Client: The target is a bacterial N-acetyltransferase: MPVIDYVFRAAQSCEVAEIFGLYVERVRWMDENNINQWNTTGYLERYPVSYYKEQCELGTLYILLNANDGKLAGAVVLYQSDDRWLDKADVPAYYIHNLVTAPGVKGAGVRIIEESERLGIEHGKHCMRLDCAEDNIYLNEYYASKGYVEAGRCKDGLYVGIRREKRLPVIISRL

The starting nanobody, numbered sequentially along its chain: EVQLVESGGGVVQPGGSLRLSCVASRIISSDGVLAWYRQTPGNQRDWLATILSADMKLYADSVKGRFTVSRDNAKNTVYLQMNSLRPEDTALYYCRDYMKTYWGQGTLVTVSS

Predicted complex (target, then binder):
């Protein structure tokens, strides 16, 4: 009956340690695959477990769970404001940060993006915004293919990113 | 400047045990994330174990039940206890600090009769 059924919801404080483990596993995966991204840019120092505890307290940390076995499939931080976007801050938006998936869970990243977009629509956001490393050609092409249009560049320490945004459909109230 | 120094390698017979140490030049915070890897000639480094903040430890299937990772924050040290060693465990063993993105120099473990 359900083959893959997911729950997307805000994280609880008791879950933060397990959630942080996803980012650690992703750094390990990058080492094992000779990828130079989070593992060489100090990602875990910039976003330590205390950062995710704070996001959980703020209600901005969301998780994707496999409903059949309760396993954590991924996580994301959804801001409602972002210093990288001050020039466009008057538009209601969600800002996608810290998107991570568990190893071997195919399609979890796509599902988290879709669930985040649905949440944005439900909460009256006009667009979704994110940034990704300028040298990550695959990820940039991926977001472009999903309707995330280039909207300038940003910098944060060693990170240089391309800002991208996607317009959300307007919800017409049913009654 | 952070340096990681592995030690405790050596020659041991199959079935034996060794305890590896990884000493950091700076204080390892309670939020610190450190991992053990090994490498055989001509191959990529293989992940073995990770110790995260608090009580969370992760192990590769190939070593689960035989290897135990631990830390002593007062000594800025992470350990790898290796039991029931096999010839295929022969490798250069590294530690890695995920917070600072550093690698150690490695310590050689040889398992042979």
């Amino acid at each position: 009956m359900p083959v893959i059924d997911y729950v997307f919801r805000a994280a609880q404080s008791c879950e933060v340690a397990e959630i942080f483990g996803l980012y650690v596993e992703r750094v390990r995966w990058m080492d094992e695959n000779n990828i130079n991204q989070w593992n060489t840019t100090g990602y875990l120092e910039r976003y330590p477990v205390s950062y995710y505890k704070e996001q959980c307290e703020l209600g901005t940390l969301y998780i994707l769970l496999n409903a059949n076995d309760g396993k954590l499939a991924g996580a994301v931080v959804l801001y409602q404001s972002d210093d990288r976007w001050l020039d466009k801050a008057d538009v209601p938006a969600y800002y996608i940060h810290n998107l991570v998936t568990a190893p071997g869970v195919k399609g979890a990243g796509v599902r988290i993006i879709e669930e985040s977009e649905r949440l944005g629509i439900e909460h009256g956001k006009h667009c979704m915004r994110l940034d990704c490393a300028e040298d990550n050609i695959y990820l940039n092409e991926y977001y472009a293919s999903k309707g995330y249009v280039e909207a300038g560049r940003c910098k944060d320490g060693l990170y240089v990113g391309i800002r991208r945004e996607k317009r959300l459909p307007v919800i017409i109230s049913r009654l | 400047e952070v340096q990681l120094v592995e030690s405790g390698g050596g020659v041991v017979q199959p079935g034996g045990s060794l305890r590896l140490s990884c000493v950091a030049s700076r204080i390892i915070s309670s939020d610190g994330v450190l991992a053990w890897y090994r490498q055989t000639p001509g191959n990529q480094r293989d992940w073995l174990a990770t110790i995260l903040s608090a009580d969370m430890k992760l192990y590769a299937d190939s070593v689960k039940g035989r290897f135990t990772v631990s830390r002593d924050n007062a000594k800025n040290t992470v350990y790898l206890q290796m039991n029931s060693l096999r010839p295929e465990d022969t490798a250069l063993y590294y530690c890695r600090d995920y917070m600072k993105t550093y690698w150690g120099q490695g310590t050689l473990v040889t398992v042979s009769s």

Consultant: All structures and outcomes here are computed rather than measured.

Client: What happens if the nanobody has leucine 52 to valine and lysine 100 to asparagine?

Consultant: That pair is predicted to be damaging. In the parent, here the starting design, Leu52 in CDR2 rests against the target's helical Phe20 and Val24, while Lys100 in CDR3 forms a salt bridge with its Glu45. Valine is shorter and asparagine is uncharged, so either could contribute. The design has no reliable modelled pose.

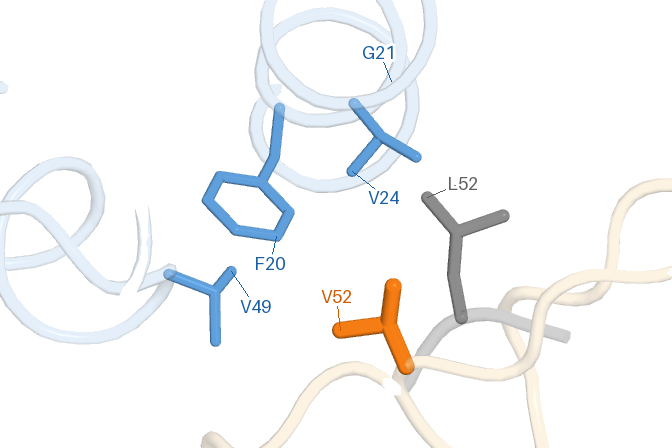
Leucine 52 to valine near the target's Phe20 and Val24, with the old side chain gray, the new one orange and target residues blue. The close-ups each come from a single predicted structure, whose polar contacts are dashed; only those that persist from model to model count as bonds in the text.

Client: What about serine 53 to asparagine, leucine 58 to tyrosine and tyrosine 98 to tryptophan?

Consultant: This is a poorer predicted binder. In the parent, Ser53 only grazes the target's Val49, Leu58 lies against its Glu25, and Tyr98 nestles among its Val24, Arg28 and Leu44. All three side chains grow, so crowding is plausible, but the new placement is too uncertain to show it.

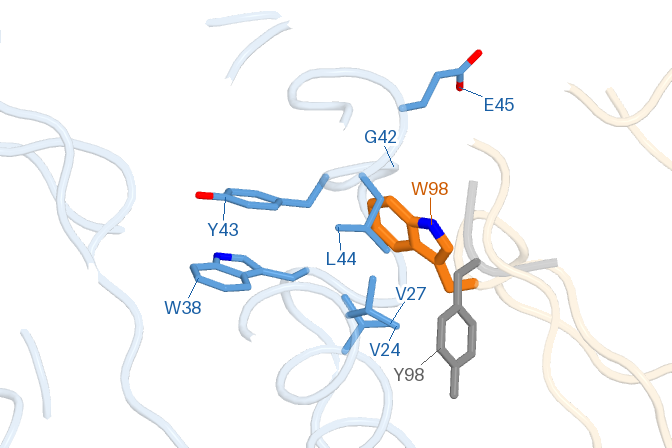
Tyrosine 98 to tryptophan, overlaid on the parent's pose, near the target's Val24, Val27 and Leu44.

Client: And valine 33 to isoleucine with threonine 101 to leucine?

Consultant: They are expected to hurt, and no clear binding position emerges. Val33 in CDR1 shares the target's Phe20 and Val24 with Leu52, perhaps leaving little room for an extra carbon. Leucine at 101 also puts a larger, nonpolar group where threonine meets the target's Thr40.

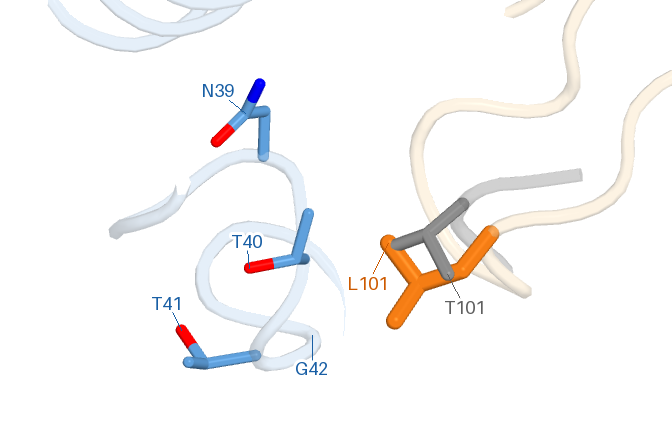
Threonine 101 to leucine beside the target's Asn39 and Thr40.

Client: How about aspartate 31 to glutamine, methionine 99 to alanine and threonine 101 to serine?

Consultant: The combination is predicted to diminish binding. The parent's Asp31 touches the target's Val49, Met99 covers its Leu44 and Glu45, and Thr101 meets its Thr40. Alanine would give up most of that cover, and glutamine removes a charge, though without a dependable pose neither can be singled out.

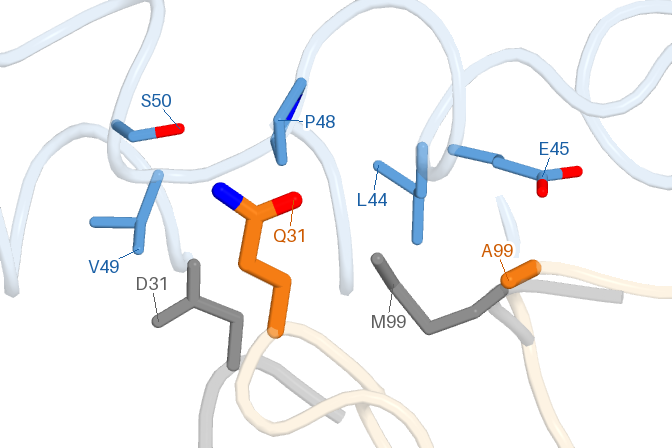
Aspartate 31 to glutamine and methionine 99 to alanine, overlaid on the parent's pose, near the target's Leu44, Glu45 and Val49.

Client: What do methionine 56 to leucine and lysine 100 to leucine do?

Consultant: Together they are predicted to be deleterious, leaving the complex poorly defined. Met56 in CDR2 lies along the target's Glu18, and leucine has less reach. At 100, leucine cannot pair with the charge of the target's Glu45, which may matter more.

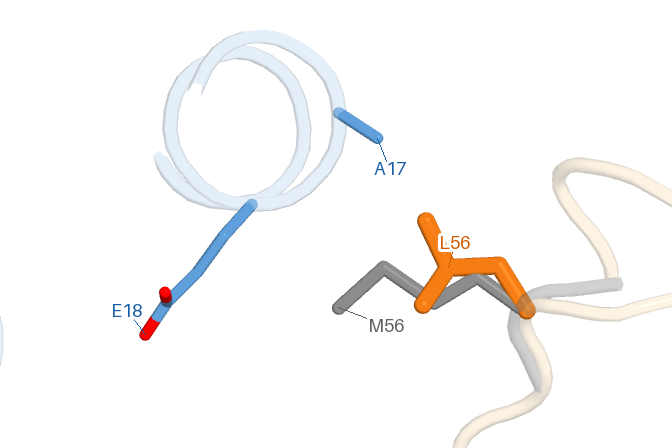
Methionine 56 to leucine, overlaid on the parent's pose, beside the target's Ala17 and Glu18.

Client: Suppose we take valine 33 to methionine and lysine 100 to proline.

Consultant: Predicted binding diminishes, with no trustworthy pose. Methionine puts a long, flexible chain where compact valine fits against the target's Phe20 and Val24. Proline forfeits the salt bridge to its Glu45 and could also constrain the CDR3 backbone.

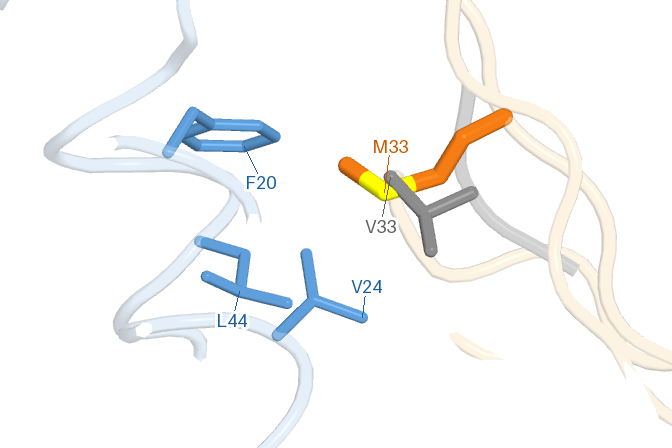
Valine 33 to methionine near the target's Phe20, Val24 and Leu44.

Client: What of leucine 58 to threonine, arginine 96 to threonine and threonine 101 to asparagine?

Consultant: These are expected to hurt. The parent's Arg96 in CDR3 forms a salt bridge with the target's Asp31 and a hydrogen bond to the backbone of its Asn39. Threonine lacks the charge and length for that job. The contacts of Leu58 with the target's Glu25 and Thr101 with its Thr40 are also at stake, and the unresolved pose leaves the cause open.

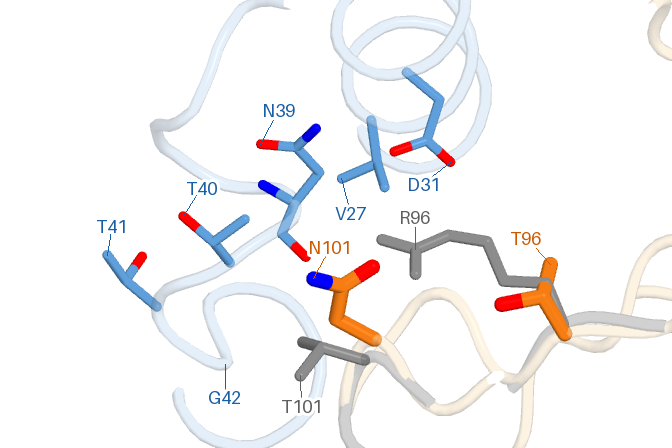
Threonine 101 to asparagine and arginine 96 to threonine, overlaid on the parent's pose, near the target's Asp31, Asn39 and Thr40.

Client: And the nanobody's aspartate 31 to methionine, with lysine 100 to histidine?

Consultant: The result is a poorer predicted binder, with no settled placement. Methionine removes the acidic group beside the target's Val49. Histidine is shorter than lysine and mostly uncharged at neutral pH, so it is probably a weak partner for the target's Glu45.

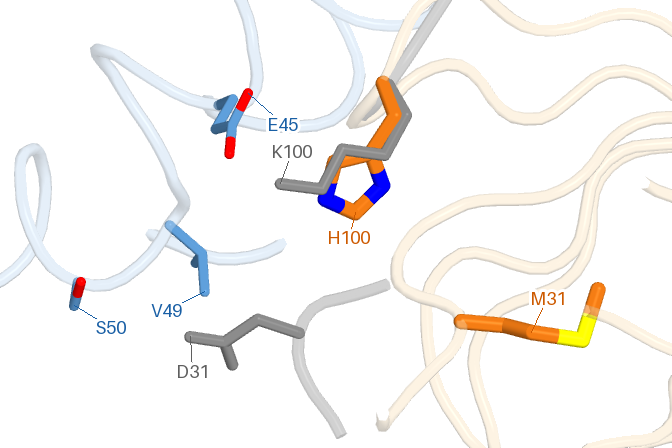
Aspartate 31 to methionine and lysine 100 to histidine, overlaid on the parent's pose, near the target's Glu45, Val49 and Ser50.

Client: How do methionine 56 to arginine and tyrosine 98 to arginine fare?

Consultant: They are predicted to be damaging. Arginine at 56 might in principle pair with the target's Glu18, but no convincing pose appears. At 98 it swaps an aromatic ring for a positive charge beside the target's nonpolar Val24 and Leu44 and positive Arg28, a likely mismatch.

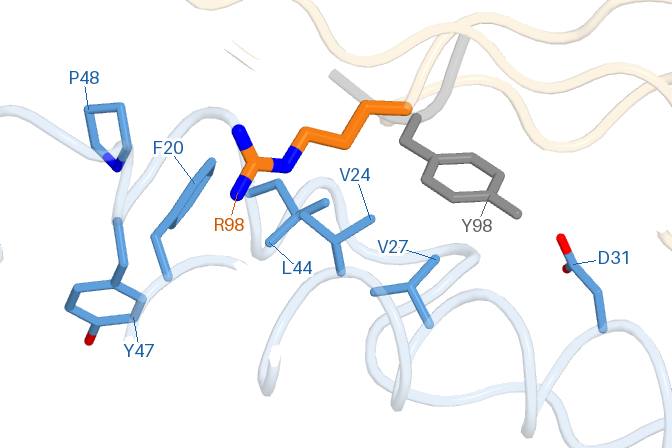
Tyrosine 98 to arginine, overlaid on the parent's pose, near the target's Val24, Val27 and Leu44.

Client: What about serine 30 to glutamate, methionine 56 to phenylalanine and threonine 101 to glycine?

Consultant: This set is predicted to boost binding, and the design becomes the parent. Phe56 keeps methionine's contact with the target's Glu18 and adds its Ala17, suggesting that a flat ring covers this surface well. Gly101 gives up the contact with the target's Thr40, and position 30 has no lasting contact before or after. The ring is a plausible contributor, but the three replacements come together.

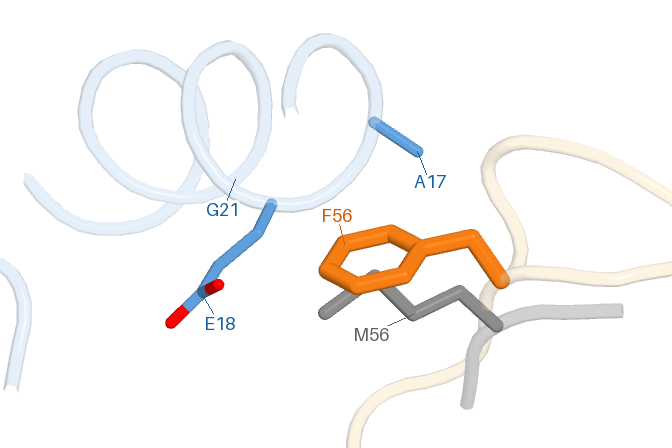
Methionine 56 to phenylalanine beside the target's Ala17, Glu18 and Gly21.

Client: From that parent, what do aspartate 31 to threonine, leucine 52 to valine and leucine 58 to alanine do?

Consultant: They are predicted to be strongly deleterious, and the pose is no longer reliable. In this parent, the nanobody's Asp31 lies against the target's Pro48 and hydrogen bonds to its Ser50, a bond threonine may not reproduce. Valine and alanine would also thin the packing on the target's Phe20, Val24 and Glu25.

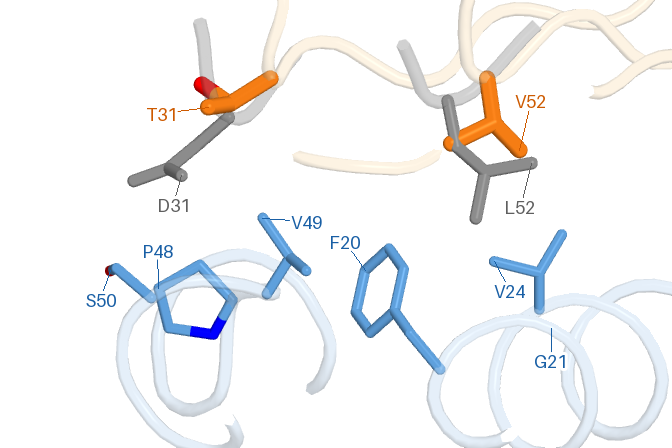
Leucine 52 to valine and aspartate 31 to threonine near the target's Phe20, Val24, Pro48 and Ser50.

Client: And valine 33 to leucine, leucine 52 to glycine and leucine 58 to aspartate?

Consultant: Expect these to hurt, with no well-defined complex in the prediction. Glycine removes a whole side chain from the target's Phe20 and Val24, a gap that a larger residue at 33 need not fill. Aspartate at 58 would bring a negative charge near the target's Glu25.

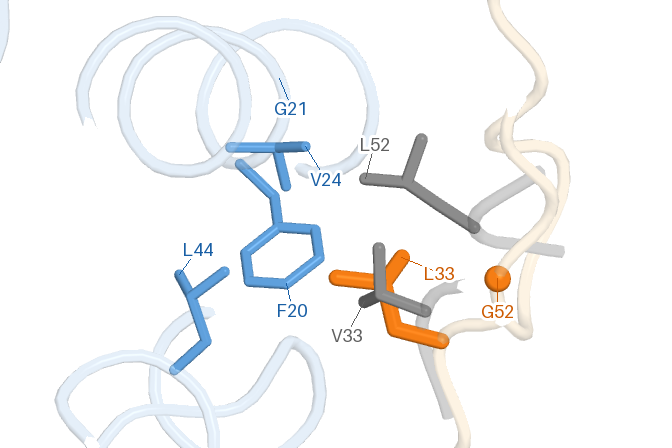
Valine 33 to leucine and leucine 52 to glycine near the target's Phe20 and Val24.

Client: How about isoleucine 28 to leucine, leucine 52 to isoleucine and methionine 99 to asparagine?

Consultant: These are predicted to be advantageous, and all three carry into the new parent. Asn99 keeps methionine's contacts with the target's Leu44 and Glu45 and adds a hydrogen bond to the Leu44 backbone, although Tyr98 loses touch with Leu44. Ile52 still meets the target's Phe20 and Val24, and position 28 makes no steady contact either way. The new bond may explain the gain, but no design isolates it.

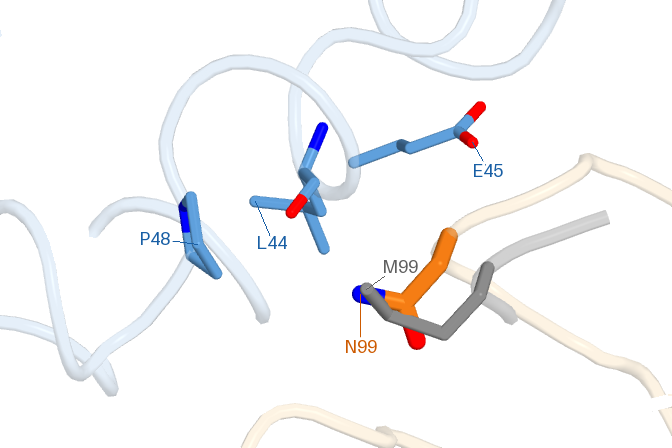
Methionine 99 to asparagine beside the target's Leu44, Glu45 and Pro48.

Client: What happens with aspartate 31 to tyrosine, valine 33 to asparagine and isoleucine 52 to leucine?

Consultant: This is a far poorer predicted binder, without a credible pose. The parent's Asp31 hydrogen bonds to both the side chain and backbone of the target's Ser50, an arrangement bulky tyrosine is unlikely to keep. Asparagine puts a polar amide against the target's hydrophobic Phe20 and Val24. Leucine at 52 served in earlier parents, so it seems the least likely cause.

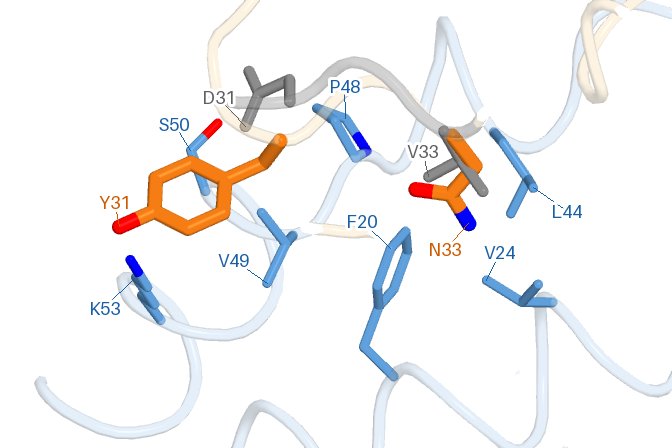
Aspartate 31 to tyrosine and valine 33 to asparagine, overlaid on the parent's pose, near the target's Phe20, Val24 and Ser50.

Client: What about valine 33 to leucine, asparagine 99 to histidine and lysine 100 to arginine?

Consultant: The three are predicted to diminish binding. Leu33 keeps the target's Phe20 but loses its Val24, as does Ile52. His99 touches the target's Glu45 but loses Leu44 and the backbone bond. Arg100, though still positive, makes no stable contact, so charge alone seems insufficient. New contacts elsewhere, including Ile52 with the target's Ala17 and Tyr98 with its Leu44, apparently do not compensate.

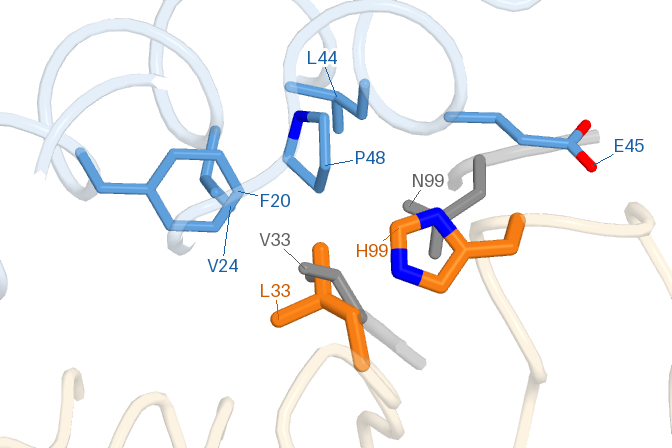
Asparagine 99 to histidine and valine 33 to leucine near the target's Phe20, Val24, Leu44 and Glu45.

Client: And phenylalanine 56 to tyrosine, leucine 58 to alanine and glycine 101 to lysine?

Consultant: Overall they are expected to hurt. Tyr56 keeps the target's Ala17 and Glu18, adds its Gly21 and hydrogen bonds to its Glu25. However, Ala58 loses leucine's contact with Glu25, Lys101 only brushes the target's Asn39 and Thr40, and Asn99 loses its backbone bond to Leu44. Those losses may outweigh tyrosine's gains.

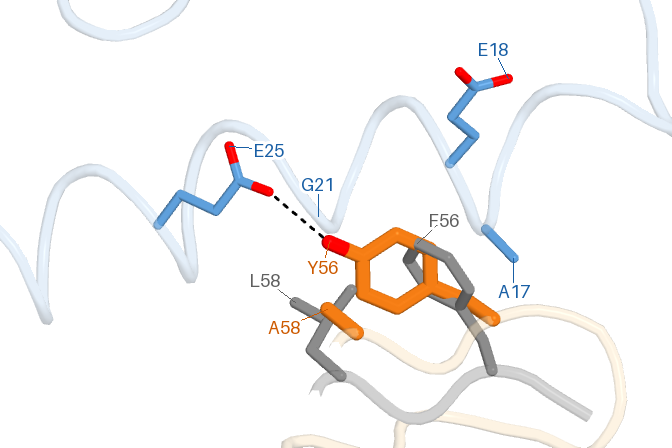
Phenylalanine 56 to tyrosine and leucine 58 to alanine near the target's Ala17, Glu18, Gly21 and Glu25.

Client: What do aspartate 31 to glycine and asparagine 99 to arginine do?

Consultant: The prediction is that they are damaging. Gly31 lets go of the target's Pro48 and Ser50, while Arg99 keeps its Glu45 but loses Leu44 and the backbone bond. The nanobody's Arg26 gains a salt bridge to Glu45, but Phe56, Leu58 and Lys100 each lose packing, suggesting a wider loosening.

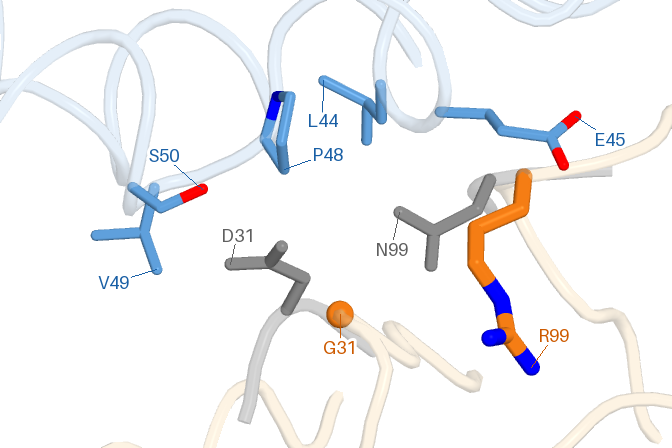
Asparagine 99 to arginine and aspartate 31 to glycine near the target's Leu44, Glu45, Pro48 and Ser50.

Client: How about glycine 32 to serine and leucine 34 to methionine?

Consultant: They are predicted to be highly beneficial, and both are kept. Neither CDR1 position touches the target consistently, before or after. Elsewhere, the framework's Tyr37 settles against the target's Asp31 and regains a hydrogen bond it makes in the starting design, while Phe56 loses the target's Glu18. The replacements may adjust how the loop sits, but the contacts do not explain so large a gain.

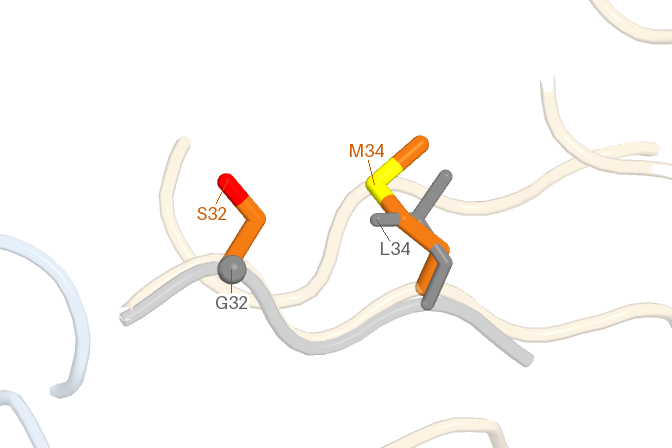
Glycine 32 to serine and leucine 34 to methionine, with no target residue near enough to be drawn.

Client: Which design is best overall?

Consultant: That last one, a far better predicted binder than the start, with a confidently modelled interface. It carries Leu28, Glu30, Ser32, Met34, Ile52, Phe56, Asn99 and Gly101.

Its sequence is: EVQLVESGGGVVQPGGSLRLSCVASRILSEDSVMAWYRQTPGNQRDWLATIISADFKLYADSVKGRFTVSRDNAKNTVYLQMNSLRPEDTALYYCRDYNKGYWGQGTLVTVSS

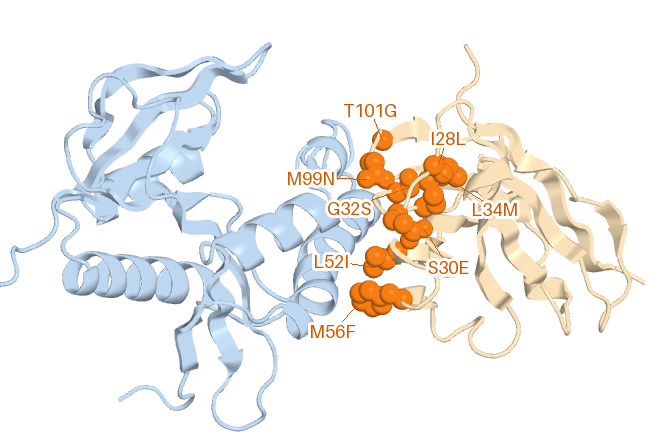
The whole final complex, with the target pale blue, the nanobody pale orange and side chains that differ from the start as orange spheres.

Client: So what does this target want from a binder?

Consultant: The predictions favor closely fitted hydrophobic side chains along the target's helix: Val33 and Ile52 on its Phe20 and Val24, Phe56 on its Ala17 and Gly21, Tyr98 on its Val24, Val27 and Arg28, and the framework's Trp47 on Arg28.

Around these they favor specific polar partners. The nanobody's Tyr37 and Arg96 engage the target's Asp31, with Arg96 also reaching its Asn39 backbone. The nanobody's own Asp31 bonds to the target's Ser50, Asn99 to its Leu44 backbone, and Lys100 pairs with its Glu45. Ser32 with Met34 is favored too, despite making no steady contact.

The predictions argue against enlarging the nanobody's Val33 or making it polar, shrinking positions 52 or 58, and replacing its Asp31, Arg96, Tyr98 or Lys100, even with arginine for that lysine. Because replacements always come in groups, these preferences are inferences, firmest where several designs agree, as at 31, 33 and 100.